Engineer: Which surface of the target does the binder cover? The target is the addiction module toxin RelE from Rubrivirga, possibly just one domain of it, and the binder is a 66-residue minibinder.

Target sequence: MSDSRKPLDFWADAREVLRGCPAPVRQRVGFALDEAQRGKTSGSAKPRNDVGKGVYAITTDRDSETYRTFYVARFAEAVYCFYVVHKKATTGKALPERQKKLAAARYREIVEWRASEGLR

Starting binder: MPSDEFDRAVREYKEELKNDPDETPNDAADKLLAFLKEAVRQGRITEDQAYAIYGDFLLDVSPDRR

Computed backbone of the complex, before any changes:
């Protein structure tokens, strides 16, 4: 009760993509984002410093499909959920470099937008 | 699923958020989470059910930035 919880903001199309995910995926993401809002890290979330400082990715595997939800939690004013990718593949393989580049680009957009708003 | 009680709570918290210019989505989410945690403690829903309701609420009320 005494611990404040950061607001959660969605960036770009992340909310729309996540809304289209199956309920178990949304449940896993909701839990992980709530933990992040409280300054904690869910077991489903792993650091992705290669994408950006303070970035995590929540991974949910279901029936040979992989969902990854990227968020950054290091900013004082909010947790930003900014990139959701769904890959349906029989091999479970994605092009990690492409995903990383897109996630990193969105992370940089957030950092630049925050600077333009005077946020630190 | 005891949907009527929880559906009504979700609707009411969204209306309160809509009608109060000083309330934030985080405030509304805190109210719902407190309600759901109490329901879990009382055994009326499971923790998984609570987080499903809460996750969808967050999707509905959280702002979009860019």
């Amino acid at each position: 009760m005494s611990d404040s919880r950061k607001p959660l903001d969605f960036w770009a199309d992340a909310r729309e993509v996540l809304r289209g995910c199956p309920a178990p995926v949304r449940q896993r993401v909701g839990f992980a984002l709530d933990e992040a809002q409280r300054g904690k890290t869910s077991g489903s979330a792993k650091p992705r410093n290669d994408v950006g400082k303070g970035v995590y990715a929540i991974t949910t595997d279901r029936d040979s499909e992989t969902y990854r939800t990227f968020y950054v939690a290091r900013f004082a004013e909010a947790v930003y959920c900014f990139y959701v990718v769904h890959k349906k593949a029989t091999t479970g393989k994605a092009l990690p470099e492409r995903q990383k580049k897109l996630a990193a680009a969105r992370y940089r957009e957030i950092v630049e937008w925050r600077a333009s708003e005077g946020l630190r | 699923m005891p949907s009527d009680e929880f559906d009504r709570a979700v609707r009411e918290y969204k209306e309160e958020l809509k009608n109060d210019p000083d309330e934030t989505p985080n405030d509304a989410a805190d109210k719902l989470l407190a309600f759901l945690k109490e329901a879990v403690r009382q055994g009326r829903i499971t923790e998984d059910q609570a987080y499903a309701i809460y996750g969808d609420f967050l999707l509905d009320v959280s702002p979009d930035r860019r």

Analyst: It covers the target's N-terminal loop and strand, from R5 to A12, and the neighbouring helices, from R15 to R38. This surface mixes arginines with hydrophobic side chains such as L8, F10, W11 and L18. The binder meets it with its second and third helices and its C-terminal tail. Every structure and outcome here is computed, with effects drawn from comparing predicted interfaces, and nothing is measured. Each design is compared with the reference, the best one so far.

Engineer: In the binder's tail, R65 lies against target D9, W11 and W113, forms a salt bridge with D9, and pairs its backbone with F10. Is R65K predicted to enhance binding?

Analyst: No, predicted binding is essentially unaltered. The lysine's placement is uncertain, but it keeps a positive charge, which plausibly suits D9.

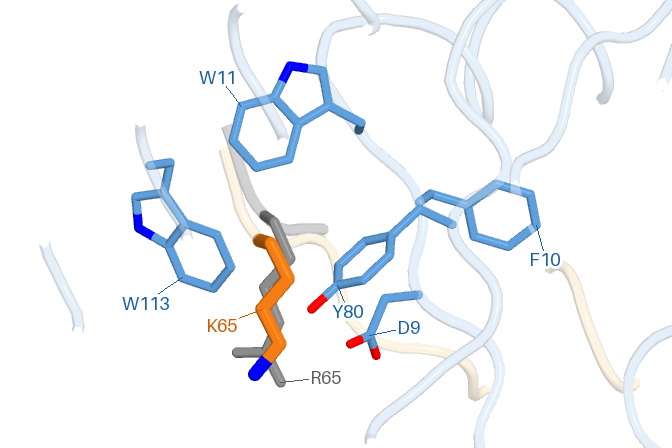
R65K near target D9, F10, W11 and W113, with the old side chain gray, the new one orange and target residues blue. These views use one predicted model apiece and draw its polar contacts as dashes; the discussion ignores those that don't recur across predictions.

Engineer: Binder Y51, in the third helix, rests on target F31 and D34 and hydrogen-bonds to D34. Is the predicted effect of Y51S enhancing, neutral or detrimental?

Analyst: Neutral. Serine is much smaller, so one might expect a cost. With no reliable pose, the contacts cannot explain why none appears.

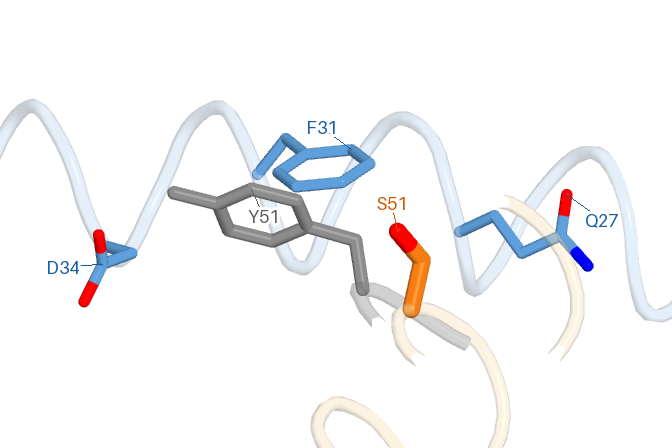
Y51S with target Q27, F31 and D34.

Engineer: Binder D48, on the same helix, only grazes target Q27. Is the binder predicted to be worse than the reference after D48N?

Analyst: No, it should bind about the same. The geometry is unresolved, but a charge with so little contact probably contributes little.

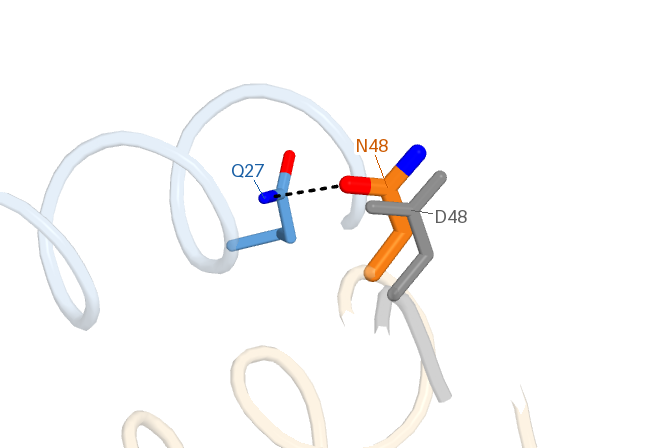
D48N beside target Q27.

Engineer: Back to binder R65, with its bridge to target D9 and its packing against the tryptophans. Does R65E enhance predicted binding?

Analyst: No, it is predicted to reduce binding. There is no dependable pose, but glutamate would face D9 with a like charge. That could explain why it fares worse than lysine.

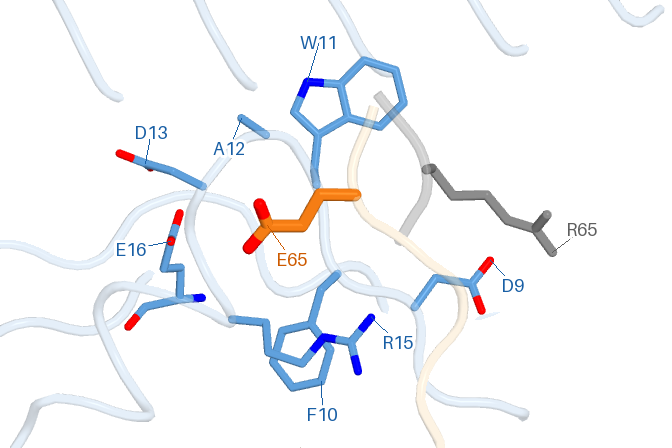
R65E, with the variant laid onto the earlier design's pose, near target D9, F10, W11 and R15.

Engineer: Binder L59, in the third helix, nestles among target F10, L18, R19 and R26, and its backbone hydrogen-bonds to R15 and R19. How would you classify the predicted effect of L59R?

Analyst: Detrimental. Its new contacts are uncertain. My inference is that a long, positive side chain fits poorly in a hydrophobic spot rimmed by arginines.

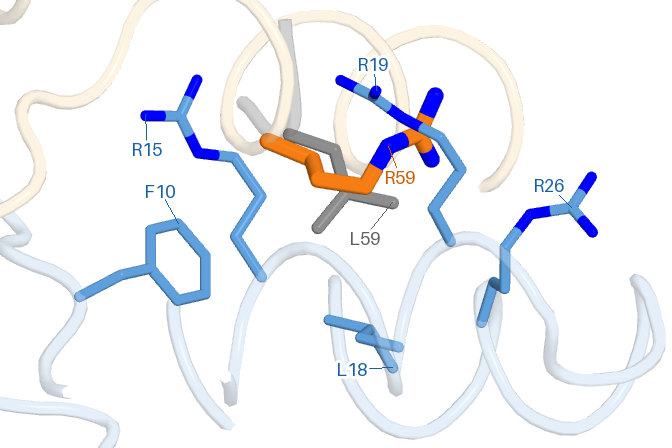
L59R among target F10, R15, L18, R19 and R26.

Engineer: Its neighbour, binder L58, leans on target L8. Is L58F expected to bind worse than the reference?

Analyst: Yes, it is predicted to bind worse. Phenylalanine is still hydrophobic, so its larger, rigid ring may be the difficulty, though there is no trustworthy structure to confirm crowding.

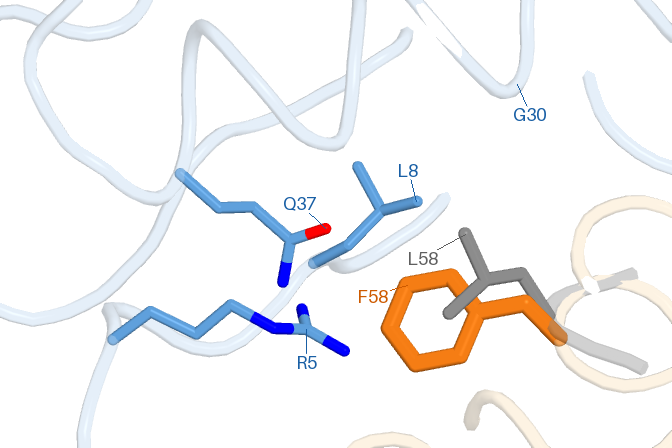
L58F with target R5, L8, G30 and Q37.

Engineer: Binder D56, also in the third helix, forms a salt bridge with target R26. Does D56S improve predicted binding?

Analyst: No, the prediction stays about level, and the pose is uncertain. Serine cannot keep the charge pair, which suggests this bridge is dispensable. Surface salt bridges often gain little because water competes for both partners.

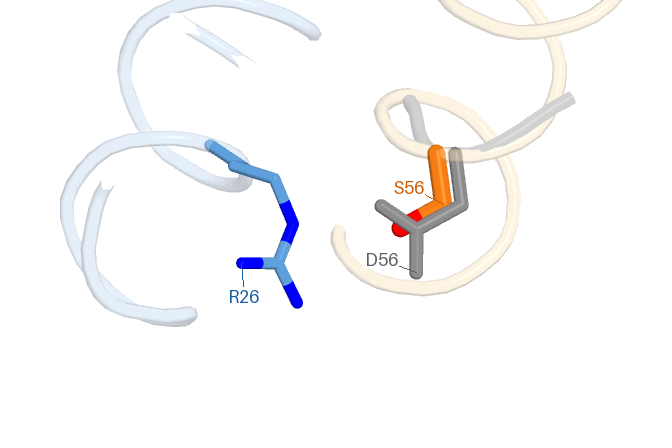
D56S beside target R26.

Engineer: At the tip of the tail, binder R66 lies on target W11 and makes a backbone hydrogen bond with A12. Where does R66L fall in the predictions: enhancing, neutral or detrimental?

Analyst: Neutral. Leucine still lies on W11, but the bond to A12 is gone. Elsewhere, binder N26 gains hydrogen bonds to target Q37 and the K6 backbone, and binder K37 no longer sits close to the like charge of target R38. These shifts may offset the loss, and the arginine's charge seems unnecessary.

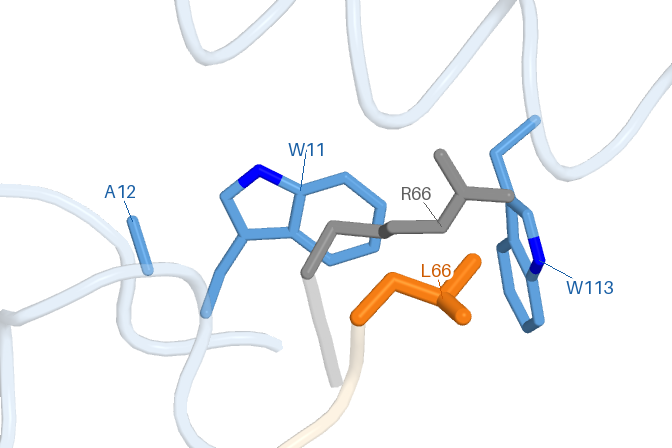
R66L with target W11, A12 and W113.

Engineer: Binder D60, in the third helix, pairs its charge with target R19. Does D60R make a worse binder in the predictions?

Analyst: Yes, it is expected to bind worse. The mutation removes a salt bridge and brings positive charge to an arginine-rich patch. Either could be responsible, and the structure is too uncertain to separate them.

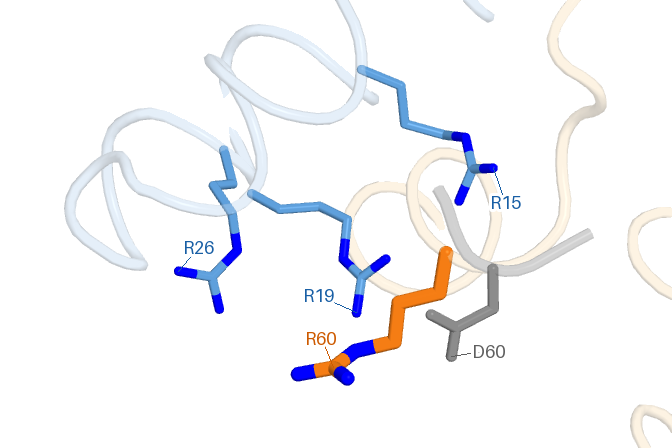
D60R with target R15, R19 and R26.

Engineer: Take binder R65 again, bridged to target D9 and lying against W11 and W113. Is R65D predicted to strengthen binding?

Analyst: No, predicted binding weakens. Its placement is unclear, but both acidic replacements lose ground while lysine holds level. That pattern points to repulsion from D9.

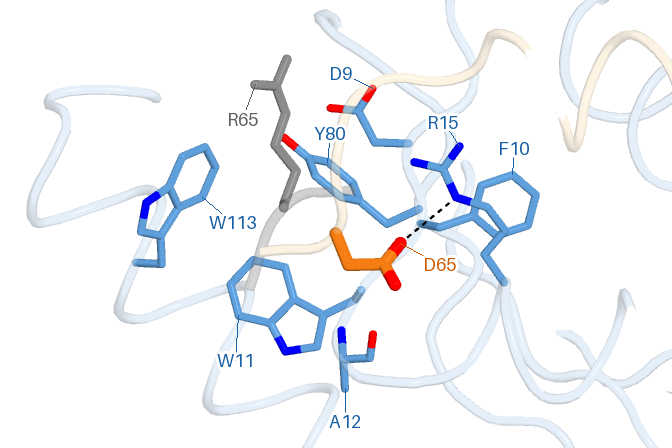
R65D near target D9, F10, W11 and W113.

Engineer: Binder L33, in the second helix, just brushes target D34 and R38. What class of effect is predicted for L33F?

Analyst: Neutral. The ring has no well-defined position, and this charged edge of the site probably offers little to a larger hydrophobic group.

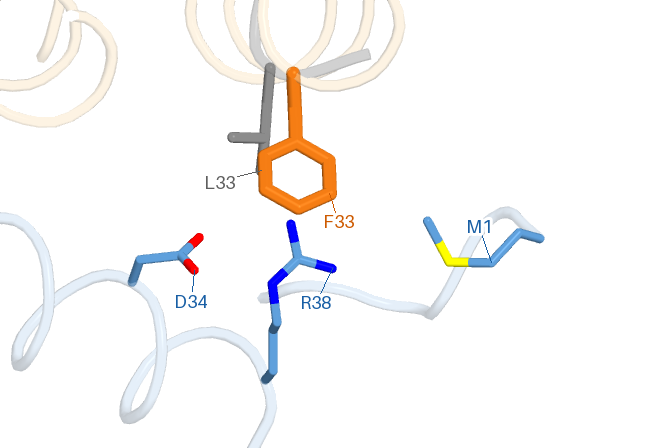
L33F with target M1, D34 and R38.

Engineer: Binder D48 has only that faint contact with target Q27. Would D48G be predicted to bind worse than the reference?

Analyst: No, about the same. Glycine makes no consistent contact with the target. Binder N26 gains a hydrogen bond to target Q37, and binder R65 a backbone bond to target A12. Binder K37 loses its closeness to target R38, and binder L58 its packing on target L8. The side chain at 48 appears expendable.

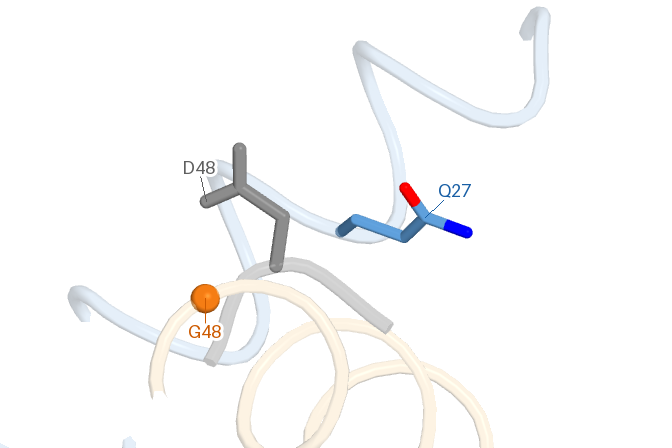
D48G beside target Q27.

Engineer: And D48T, at that same position on the fringe of target Q27? Does it enhance predicted binding?

Analyst: No, it is about unchanged, with an uncertain pose. Asparagine, glycine and threonine all match aspartate, as expected for a peripheral position.

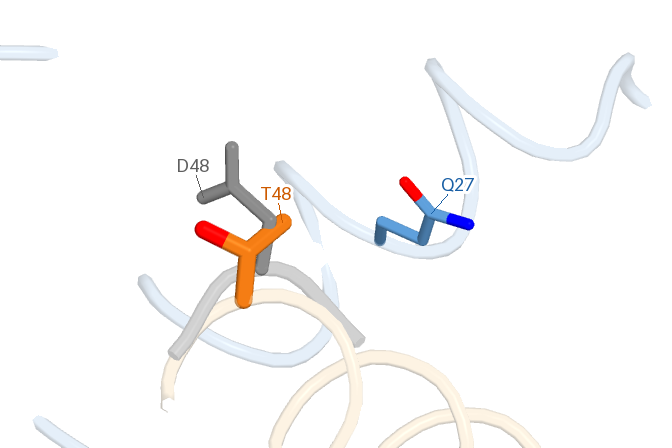
D48T beside target Q27.

Engineer: Binder R66 has its packing on target W11 and its backbone bond to A12. How does R66N classify for predicted affinity?

Analyst: Neutral. The contacts cannot be read reliably. Since both leucine and asparagine are tolerated, this terminal position seems to ask little of its side chain.

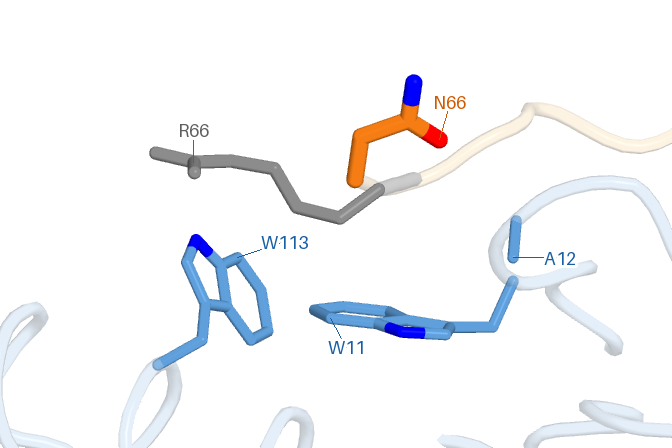
R66N with target W11, A12 and W113.

Engineer: Return to binder L59, set among target F10, L18, R19 and R26. Is L59A a worse binder by prediction?

Analyst: No, it is predicted to bind about the same. Alanine keeps the backbone bond to target R15 and touches R19, but gives up the other contacts. Binder D30 now packs on target R5, binder L58 reaches target L33, and binder Y54 moves its hydrogen bond from target D34 to Q37. Those adjustments may compensate. The trouble with arginine here is therefore more likely its charge or bulk than the loss of leucine.

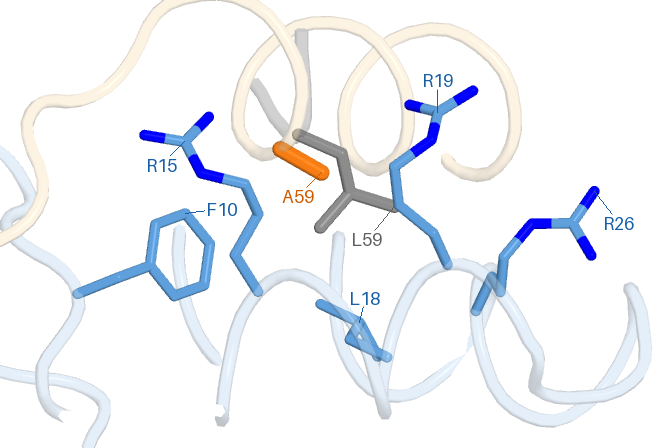
L59A among target F10, R15, L18, R19 and R26.

Engineer: Binder L33 makes only glancing contact with target D34 and R38. Is L33A expected to enhance binding?

Analyst: No, predicted binding is much the same. Alanine has no lasting target contact. Binder N26 adds hydrogen bonds to target Q37 and the K6 backbone, and binder L58 meets target D34. Binder K37 is no longer near target R38, and the backbone bond from binder L59 to target R19 goes. With phenylalanine also neutral, size seems to matter little here.

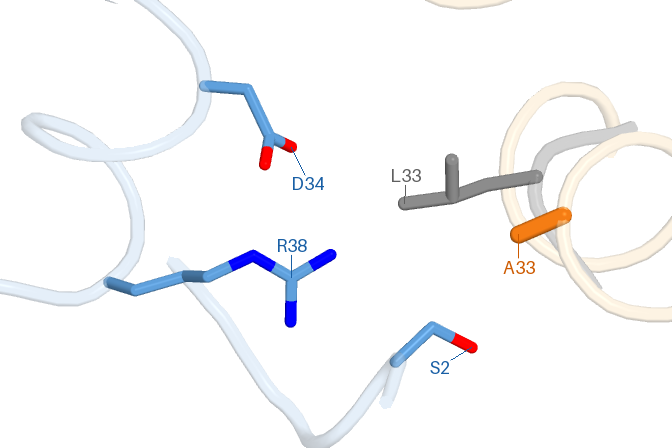
L33A with target S2, D34 and R38.

Engineer: Binder A52, in the third helix, scarcely reaches target Q27. Is A52G enhancing, neutral or detrimental in the predictions?

Analyst: Enhancing, by a large predicted margin, and this design becomes the reference. Glycine itself still only skims Q27. The changes are nearby: binder Y51 now packs on target G30, binder L58 on target L33, and binder Y54 shifts its hydrogen bond from target D34 to Q37. Glycine usually destabilizes a helix, but losing the methyl group may let this one settle closer to the target. That is tentative, because the same L58 and Y54 shifts accompany L59A without a gain.

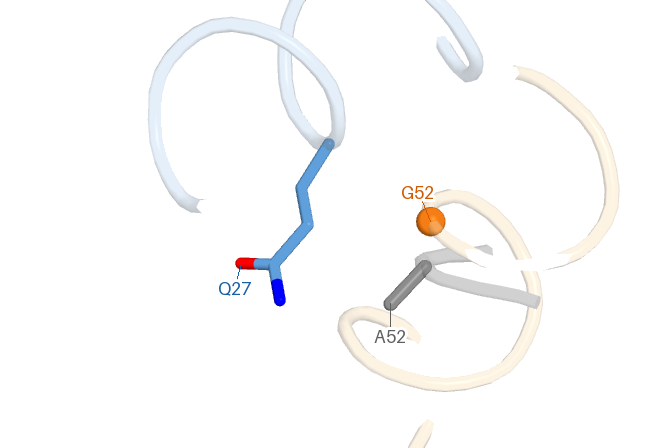
A52G beside target Q27.

Engineer: With A52G carried forward, binder G55, about a turn along the helix, hardly touches target G30. Is the binder predicted to be worse than the new reference after G55L?

Analyst: No, it is predicted to bind far better, and it becomes the reference. Leucine packs against target L18, R26, V29 and G30. Binder D30 also gains packing on target R5, and the backbone of binder P63 bonds to target R15, while binder L58 loses its contact with target L33. Leucine probably fills a hydrophobic hollow that glycine leaves empty, and it also favors helix formation.

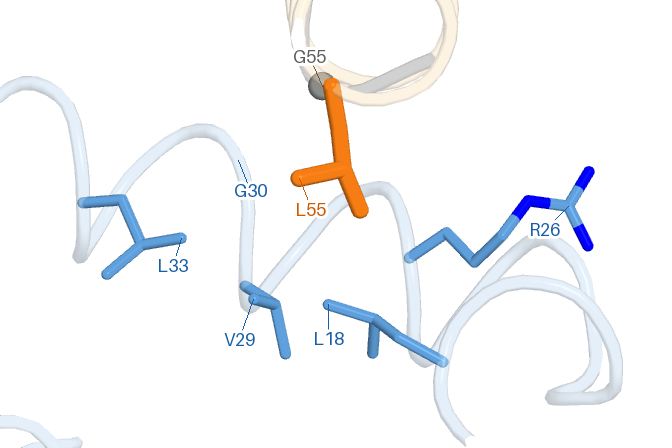
G55L among target L18, R26, V29, G30 and L33.

Engineer: Which design is best overall?

Analyst: A52G+G55L, which is predicted to bind far better than the start and has a confidently modelled interface. G55L is assessed only with A52G present, so its effect alone is unknown.

Final binder: MPSDEFDRAVREYKEELKNDPDETPNDAADKLLAFLKEAVRQGRITEDQAYGIYLDFLLDVSPDRR

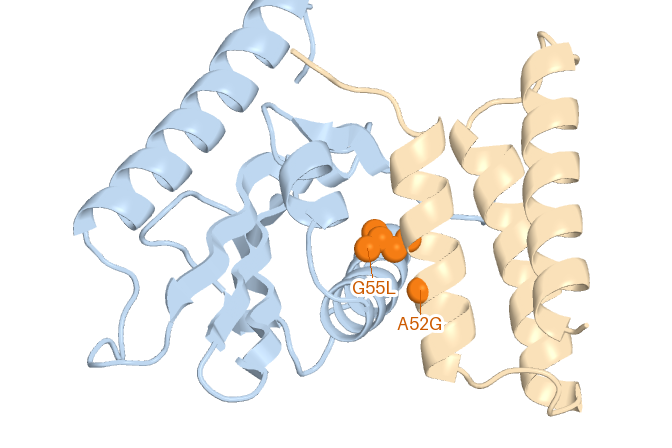
The whole final complex, with the target pale blue, the binder pale orange and the side chains that differ from the start as orange spheres.

Engineer: So what does this target want from a binder?

Analyst: The predictions favor a closely fitted third helix, with glycine at binder position 52 and leucine at 55 reaching toward target L18 and V29. They favor leucine over phenylalanine at 58, against target L8, and an uncharged side chain such as leucine or alanine at 59.

Around that core, they favor keeping aspartate at binder 60 for target R19, and arginine or lysine at binder 65 for target D9. In the final model, binder N26, D30 and Y54 also hold target R5, binder D64 pairs with target R15, and the tail's backbone bonds to target F10, though no mutation isolates those contacts.

Binder positions 33, 48 and 66 look permissive, and serine is tolerated at 51 and 56, all judged on the starting design and often with uncertain poses. The predictions argue against arginine at 59 or 60, beside the target's own arginines, against an acidic residue at 65, and against a bulky ring at 58.